The surface this nanobody covers on its target, an ASCH domain-containing protein from Hyphomicrobiales, has three main parts: a loop rich in aromatic residues and prolines, a helix with both polar and hydrophobic side chains, and a patch where a tryptophan lies near charged residues.

Target sequence: MDDLPKLALSIRQPWAWAILHAGKPVENRSWSTNLRGPICIHAAKGMTMAEYAETRQFVWSLGIKDIPAFDAIRRGGIIGVADLVDVVTHHPSPWFFGPYGFVLANPRAVPFISVKGALGLFDWRKNLEISPC

Starting nanobody sequence: QGQLVESGGGLVQPGGSLRLSCADAGDTSIIYLRAWYRQAPGKERELVARITGGISIYYADFVKGRFTISRDNAKSTLYLQMNSLKPEDTAMYYCARFNLVGGYITRTYWGQGTRVTVSA

Here is the predicted structure of the unmutated complex.
């Protein structure tokens, strides 16, 4: 926990899973950043059944079958780390949609840490749940 | 919003060519992906080619150098030019459109498909 990167990026499932487990090398964003270095991969809380089904069809179309079931996929917390190594406007990967691609290297899963997400690259420790109330 | 309608399939000999067309009256003010998929008998549907915003193009490894995806915005039409066809290209070919919001797919539309048969 104390060795984890300060900044996190909140990514909707199953796209966050794909970064860690399916070889997804790039995250699509409508905005750019000059920040580089290690980041936490935060799985966003929101996912409807319709969104999951649409994404699963896309993932299957790439020949990837081991996507977790809707009810089994972890959401609302840190699930891994990766290195943000570049931000590009063109990338050969089938995972790149644009307009900006955040190029991620060295993905690694970590034990789940329940925490609220935020927009952009955020200091996730500021969002850690403290005792109820 | 109309349905996606594919045309241009048929029977050709190995080495032949076909040009597939997909009519898509989708809203041009929305950013979306357009793609060709195929499904051979007894196999699962697989991505053939995709174009994003008209400038970023992806081809599956099995397609390199033989197929070209393109679009004509004035006619709202997506094309797949298929050259040097092989028997293993025999499949039902589907056109697809994926609507994007914030870099995520929110809705997918599929056509009914057009059949391509490559045999001597």
């Amino acid at each position: 926990m104390d060795d984890l990167p300060k900044l996190a990026l909140s990514i909707r499932q199953p796209w966050a899973w794909a970064i860690l487990h399916a070889g997804k090398p790039v995250e699509n964003r409508s905005w750019s950043t000059n920040l580089r270095g290690p980041i936490c991969i935060h799985a966003a809380k929101g996912m409807t059944m319709a969104e999951y089904a649409e994404t699963r069809q896309f993932v299957w179309s790439l020949g990837i079958k081991d996507i977790p079931a809707f009810d089994a996929i972890r959401r609302g917390g840190i699930i891994g780390v990766a290195d943000l190594v570049d931000v590009v406007t063109h990338h050969p990967s089938p995972w790149f949609f644009g307009p900006y691609g955040f190029v991620l290297a060295n993905p690694r899963a970590v034990p789940f840490i329940s925490v609220k997400g935020a927009l952009g690259l955020f200091d996730w420790r500021k969002n850690l749940e403290i005792s109820p109330c | 919003q109309g349905q996606l309608v594919e045309s241009g399939g048929g029977l050709v000999q190995p080495g032949g060519s076909l040009r597939l067309s997909c009519a898509d009256a989708g809203d041009t003010s929305i950013i979306y992906l357009r793609a060709w998929y195929r499904q051979a008998p007894g196999k699962e549907r697989e991505l053939v080619a995709r174009i994003t915003g008209g400038i970023s193009i992806y081809y599956a490894d099995f397609v390199k150098g033989r197929f070209t995806i393109s679009r004509d915005n004035a006619k709202s039409t997506l094309y797949l030019q298929m050259n040097s066809l092989k028997p293993e290209d025999t499949a039902m070919y589907y056109c697809a459109r994926f609507n994007l919001v914030g870099g995520y797919i929110t809705r997918t539309y599929w056509g009914q498909g057009t059949r391509v048969t490559v045999s001597a």

Numbering runs sequentially along each chain and follows no antibody scheme. On the target, the loop spans T89 to F97, the helix includes E54, F58 and S61, and the patch holds R12, W15, E27 and R29. Each design is made from the best one so far, called the reference, and compared with it. All structures here are computed, so every effect on binding is a prediction and not a measurement.

Problem: What does S56H, in the binder's CDR2, do to the starting design?

Solution: Predicted affinity is about the same, and the starting design remains the reference. S56 only grazes the target's H90, H91 and F96, while the histidine rests against H90. The larger side chain seems to fit beside the loop without adding much.

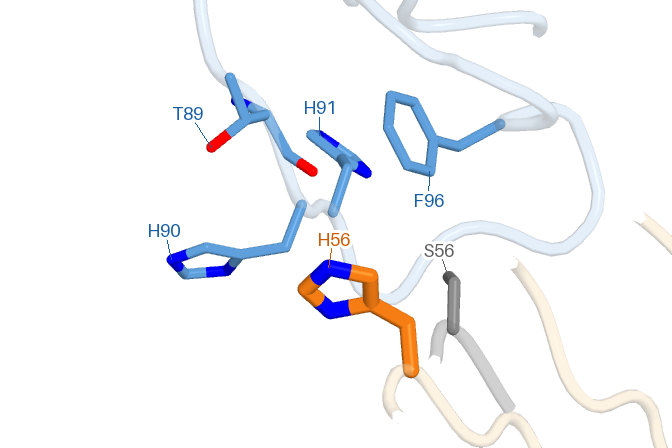
S56H is shown near target T89, H90, H91 and F96, with the old side chain gray, the new one orange and the target's residues blue. In every panel, a dashed line is a polar contact in that particular model; the text follows the consensus of the predictions, so the two can differ.

Problem: How does the binder fare with Y104W in CDR3?

Solution: It is expected to be a far weaker binder. In the reference, Y104 lies against target R12 and W15 and hydrogen-bonds to E27, R29 and the backbone of R12. The tryptophan design cannot be placed reliably on the target. Its bulkier ring, with no hydroxyl, probably suits this polar patch poorly.

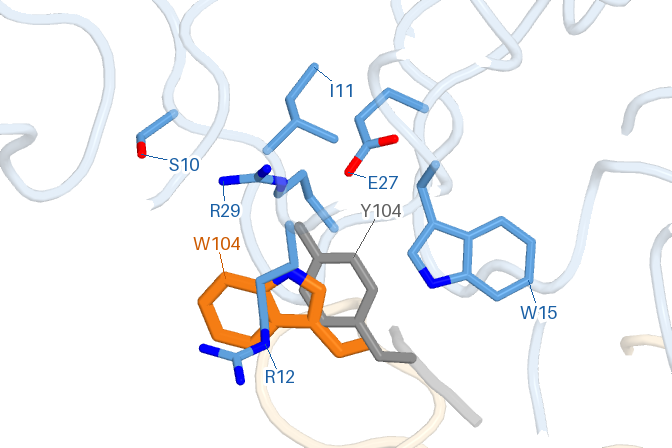
Y104W is shown with target R12, W15, E27 and R29.

Problem: What happens with Y104Q, which puts a flexible amide at the same position?

Solution: The result is a large predicted loss, and tyrosine stays. No dependable arrangement of the complex emerges. Glutamine can form hydrogen bonds, but it presumably cannot reproduce the reach of tyrosine or the flat face it offers to target R12 and W15.

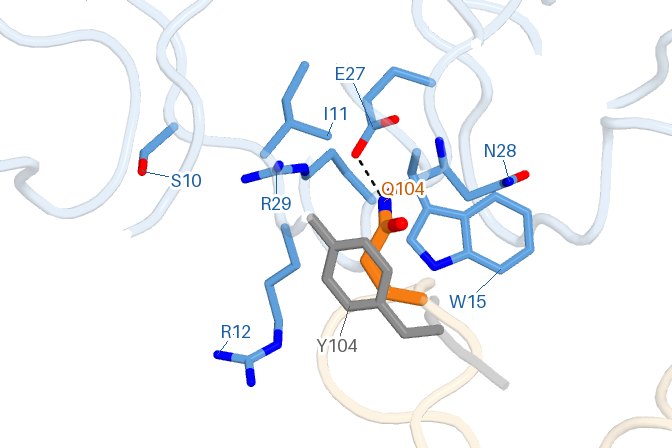
Y104Q appears among target R12, W15, E27, N28 and R29.

Problem: What is the effect of pairing Y58N in CDR2 with T106H in CDR3?

Solution: Predicted affinity is lower, so neither is kept. Binder Y58 sits against target P94 in the reference, and T106 just brushes E54. The new contacts are uncertain. Losing an aromatic ring against proline is a plausible cost, but this design cannot separate the two substitutions.

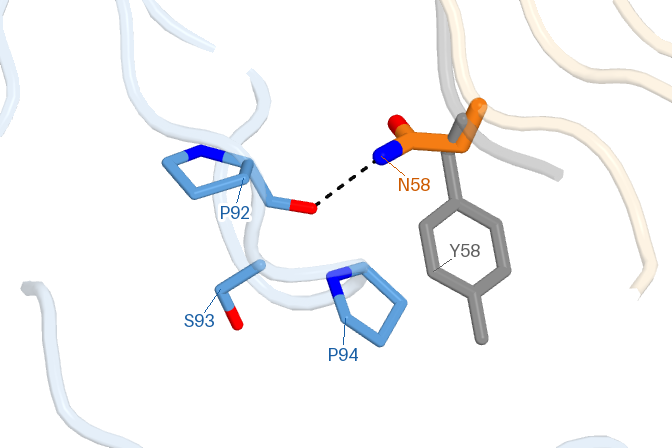
Y58N is shown beside target P92, S93 and P94.

Problem: How do G103V and T108R, both in CDR3, compare with the reference?

Solution: By the model, this design is far less likely to bind, and it is set aside. Binder G103 has only glancing contact with target N28 and F97, whereas T108 hydrogen-bonds to E54 through both backbone and side chain. The variant has no trustworthy placement. Valine may restrict a turn that glycine allows, or arginine may disturb the fit at E54, or both.

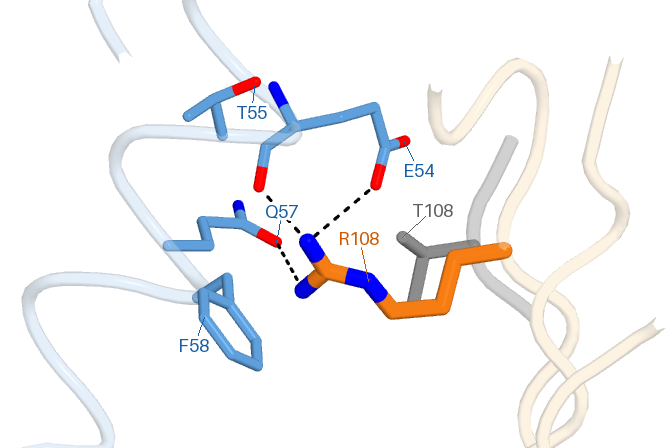
T108R is shown with target E54, T55, Q57 and F58.

Problem: What follows from Y104F, which removes only the hydroxyl from this CDR3 tyrosine?

Solution: Predicted affinity is far lower, and the reference is unchanged. Phenylalanine retains a ring that could meet target R12 and W15, but its side chain cannot hydrogen-bond to the patch, and the binder's position becomes uncertain. Taken with the tryptophan and glutamine designs, this suggests that the site favors a ring and a hydroxyl together.

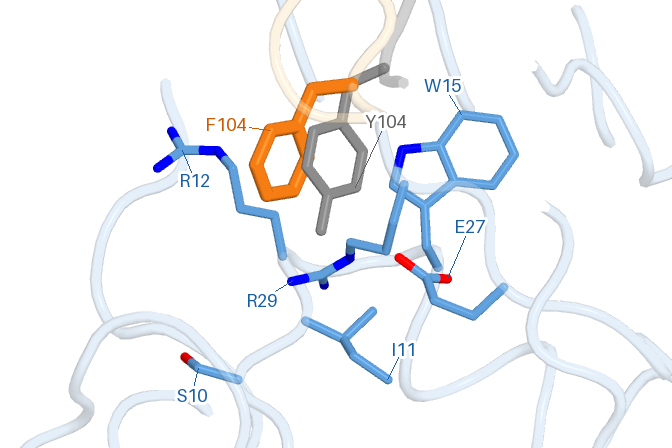
Y104F is drawn with target R12, W15, E27 and R29.

Problem: Does T108K, alone in CDR3, help or hurt?

Solution: It brings a large predicted loss and is dropped. A lysine near the acidic target E54 looks attractive, yet no reliable complex replaces the one in which T108 hydrogen-bonds to that residue. With the arginine design also faring badly, a reasonable inference is that a short, well-placed hydroxyl matters more here than opposite charge.

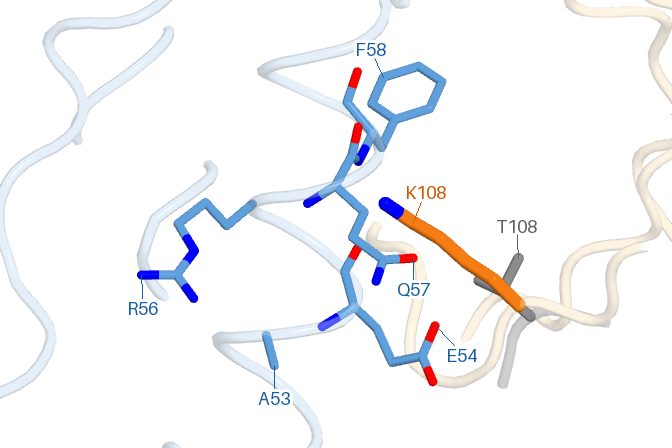
T108K is laid onto the earlier design's pose, near target E54, Q57 and F58.

Problem: What comes of R107N, one position earlier in CDR3?

Solution: This design is expected to be a weaker binder, so R107 stays. The arginine only skims target E54, and the asparagine's contacts cannot be assigned with confidence. So light a contact does not explain the result, though longer-range attraction to E54 or support for the shape of CDR3 might.

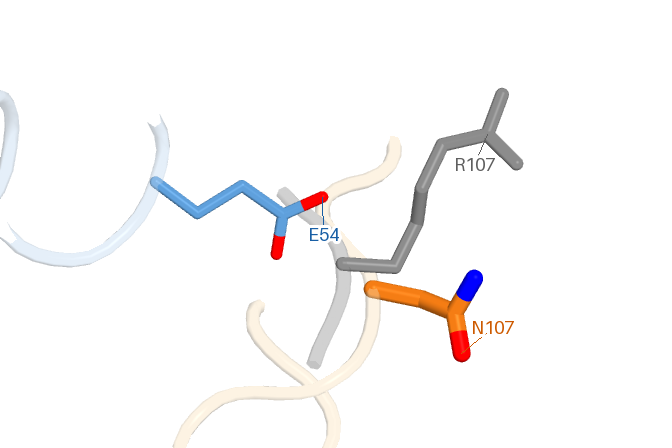
R107N is shown near target E54.

Problem: Where does Y58A, in CDR2, stand against the reference?

Solution: It is less likely to bind, by the model, and is not kept. Alanine leaves only a methyl group where the tyrosine ring covers target P94, and the resulting complex is poorly defined. Because this substitution comes alone, it supports the idea that the ring contributes at the target loop.

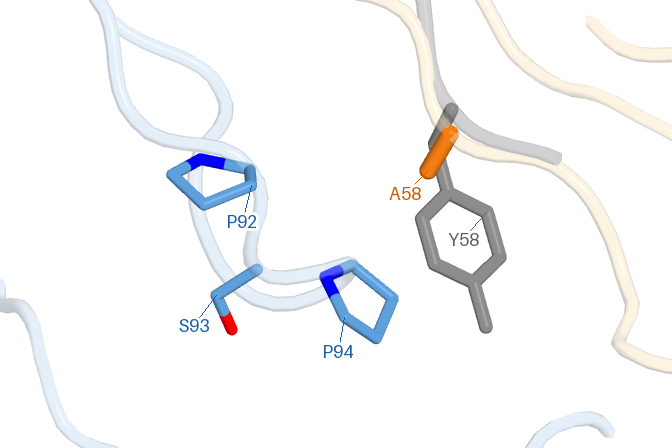
Y58A appears beside target P92, S93 and P94.

Problem: What does L33P do in CDR1?

Solution: It gives a predicted gain and becomes the reference. Leucine and proline both press against target F97, so the contacts alone do not explain the difference. Proline restricts the backbone and may hold CDR1 in a suitable shape while still offering a nonpolar surface to the aromatic ring.

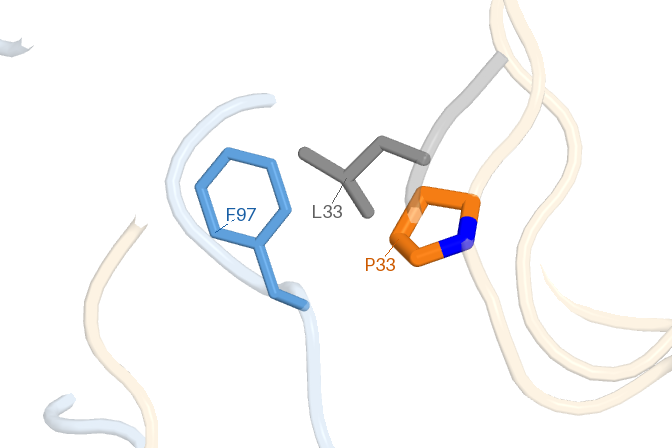
L33P is shown with target F97.

Problem: With P33 in place, what is the effect of F98H in CDR3?

Solution: Predicted affinity is far higher, and the reference now carries L33P and F98H. Binder F98 lies against target F97, whereas H98 makes no persistent contact with the target. A lost contact does not itself account for a gain. Perhaps the smaller, more polar ring lets neighboring binder residues settle better around F97.

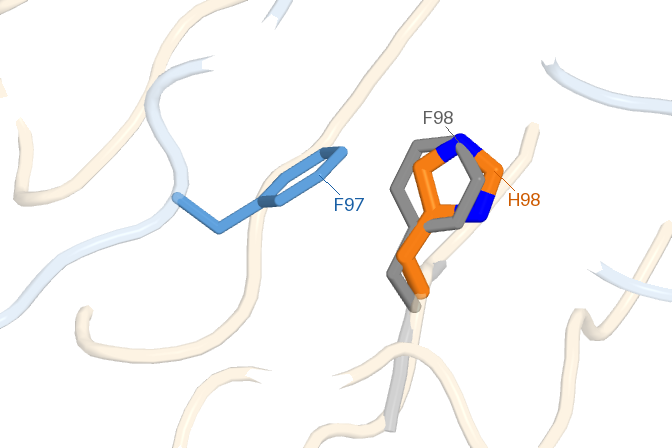
F98H is drawn near target F97.

Problem: How does Y104F fare in this new background?

Solution: It is a predicted loss, though smaller than before, and Y104 is retained. This time the new contacts can be read: F104 still lies against target R12 and W15 and also meets E51, but the hydrogen bonds to E27, R29 and the R12 backbone are gone. That points to the hydroxyl as something packing alone cannot replace.

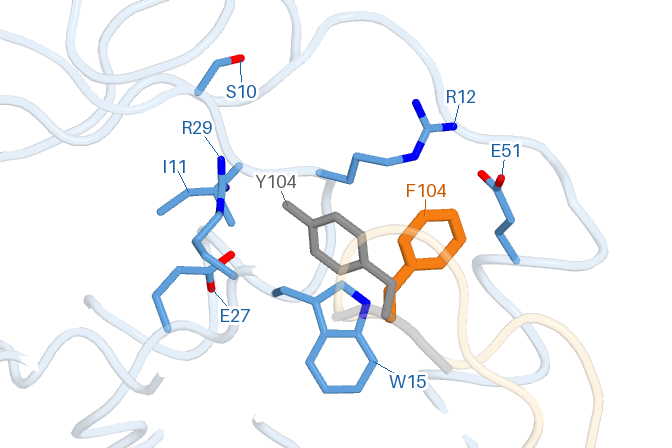
Y104F is shown among target R12, W15, E27, R29 and E51.

Problem: What happens when I55G in CDR2 is combined with L100V in CDR3?

Solution: The design is expected to be a far stronger binder, and both substitutions join the reference. Binder I55 leans on target H90, while G55 has no lasting target contact. V100 keeps the contact that leucine makes with F97. Elsewhere, binder R50 gains a hydrogen bond to the backbone of target S93 and gives up its packing against P94 and F97, and binder Y58 gains contact with S93. The smaller residues may let the binder reseat on the loop, but neither can be credited alone.

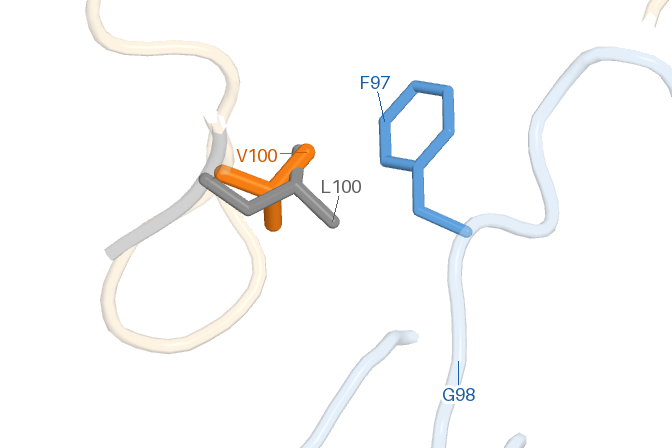
L100V is shown beside target F97 and G98.

Problem: What is the result of P33V in CDR1 together with R50F in CDR2?

Solution: Predicted affinity hardly changes, so the reference keeps P33 and R50. Valine, like proline, contacts target F97. F50 trades the arginine's hydrogen bonds to the backbone of S93 and F96 for packing against P94 and F97, and binder T52 loses its contact with F96. Nonpolar contact may make up for the lost hydrogen bonds, although the two substitutions could also be offsetting each other.

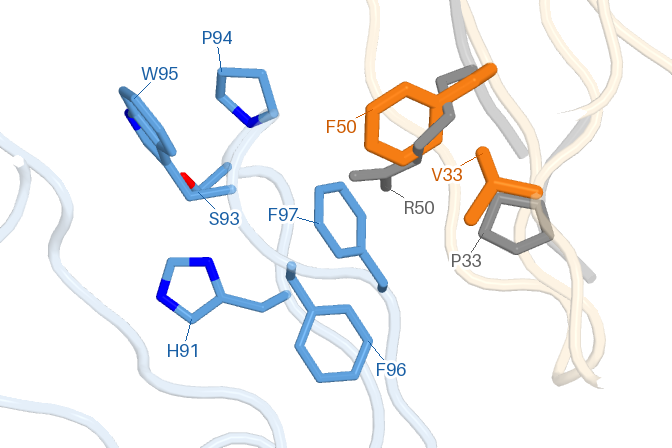
R50F and P33V are shown with target S93, P94, F96 and F97.

Problem: How does the reference respond to Y58V in CDR2?

Solution: A large predicted loss follows, and tyrosine stays. Y58 covers target S93 and P94, while valine meets P92 and P94. Binder R50 loses its hydrogen bond to the S93 backbone and returns to packing against P94 and F97, reversing its earlier shift. The broad tyrosine ring probably helps set how the target loop sits, a role that smaller side chains seem unable to fill.

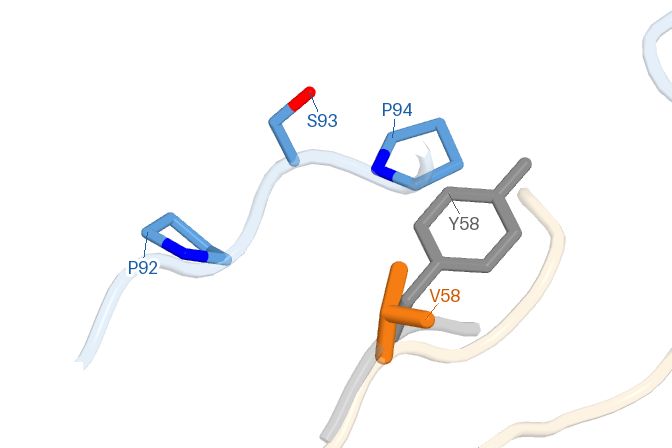
Y58V is drawn with target P92, S93 and P94.

The best design overall carries L33P, I55G, F98H and L100V. It is expected to be a far stronger binder than the start, and its interface is modeled with confidence.

Final nanobody sequence: QGQLVESGGGLVQPGGSLRLSCADAGDTSIIYPRAWYRQAPGKERELVARITGGGSIYYADFVKGRFTISRDNAKSTLYLQMNSLKPEDTAMYYCARHNVVGGYITRTYWGQGTRVTVSA

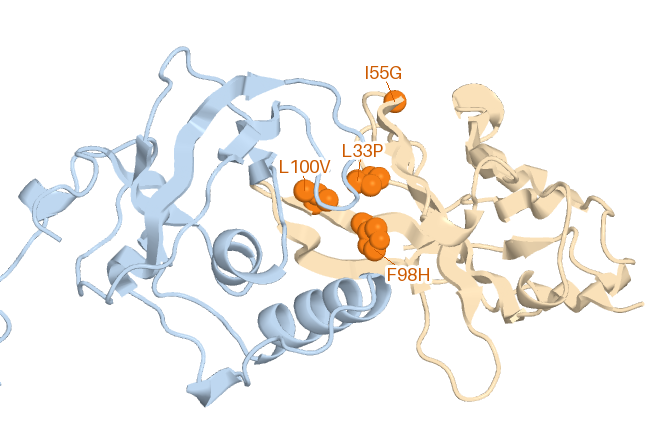
The whole final complex is shown with the target pale blue, the binder pale orange and the side chains that differ from the start as orange spheres.

At the target's charged patch, the predictions favor tyrosine at binder position 104, with its ring against R12 and W15 and hydrogen bonds to E27, R29 and the R12 backbone. Along the helix, they favor a short hydroxyl-bearing residue, T108, bonded to target E54, with arginine retained at 107. Binder I105 adds hydrophobic contact with target W15, F58 and F97, and framework residues Y37 and L47 meet S61, although no design tests these three positions.

At the target loop, the predictions favor tyrosine at binder position 58 over S93 and P94, and compact nonpolar residues, P33 and V100, around F97. Binder R50 hydrogen-bonds to the loop's backbone, though phenylalanine there does about as well when paired with V33. More contact is not always preferred: histidine at 98, and glycine at 55 alongside V100, are favored over larger hydrophobic residues that touch the loop. The changes to avoid, by the model, are replacing the tyrosine at 104, even with another aromatic residue, shrinking the side chain at 58, and putting a long, positively charged residue at 108.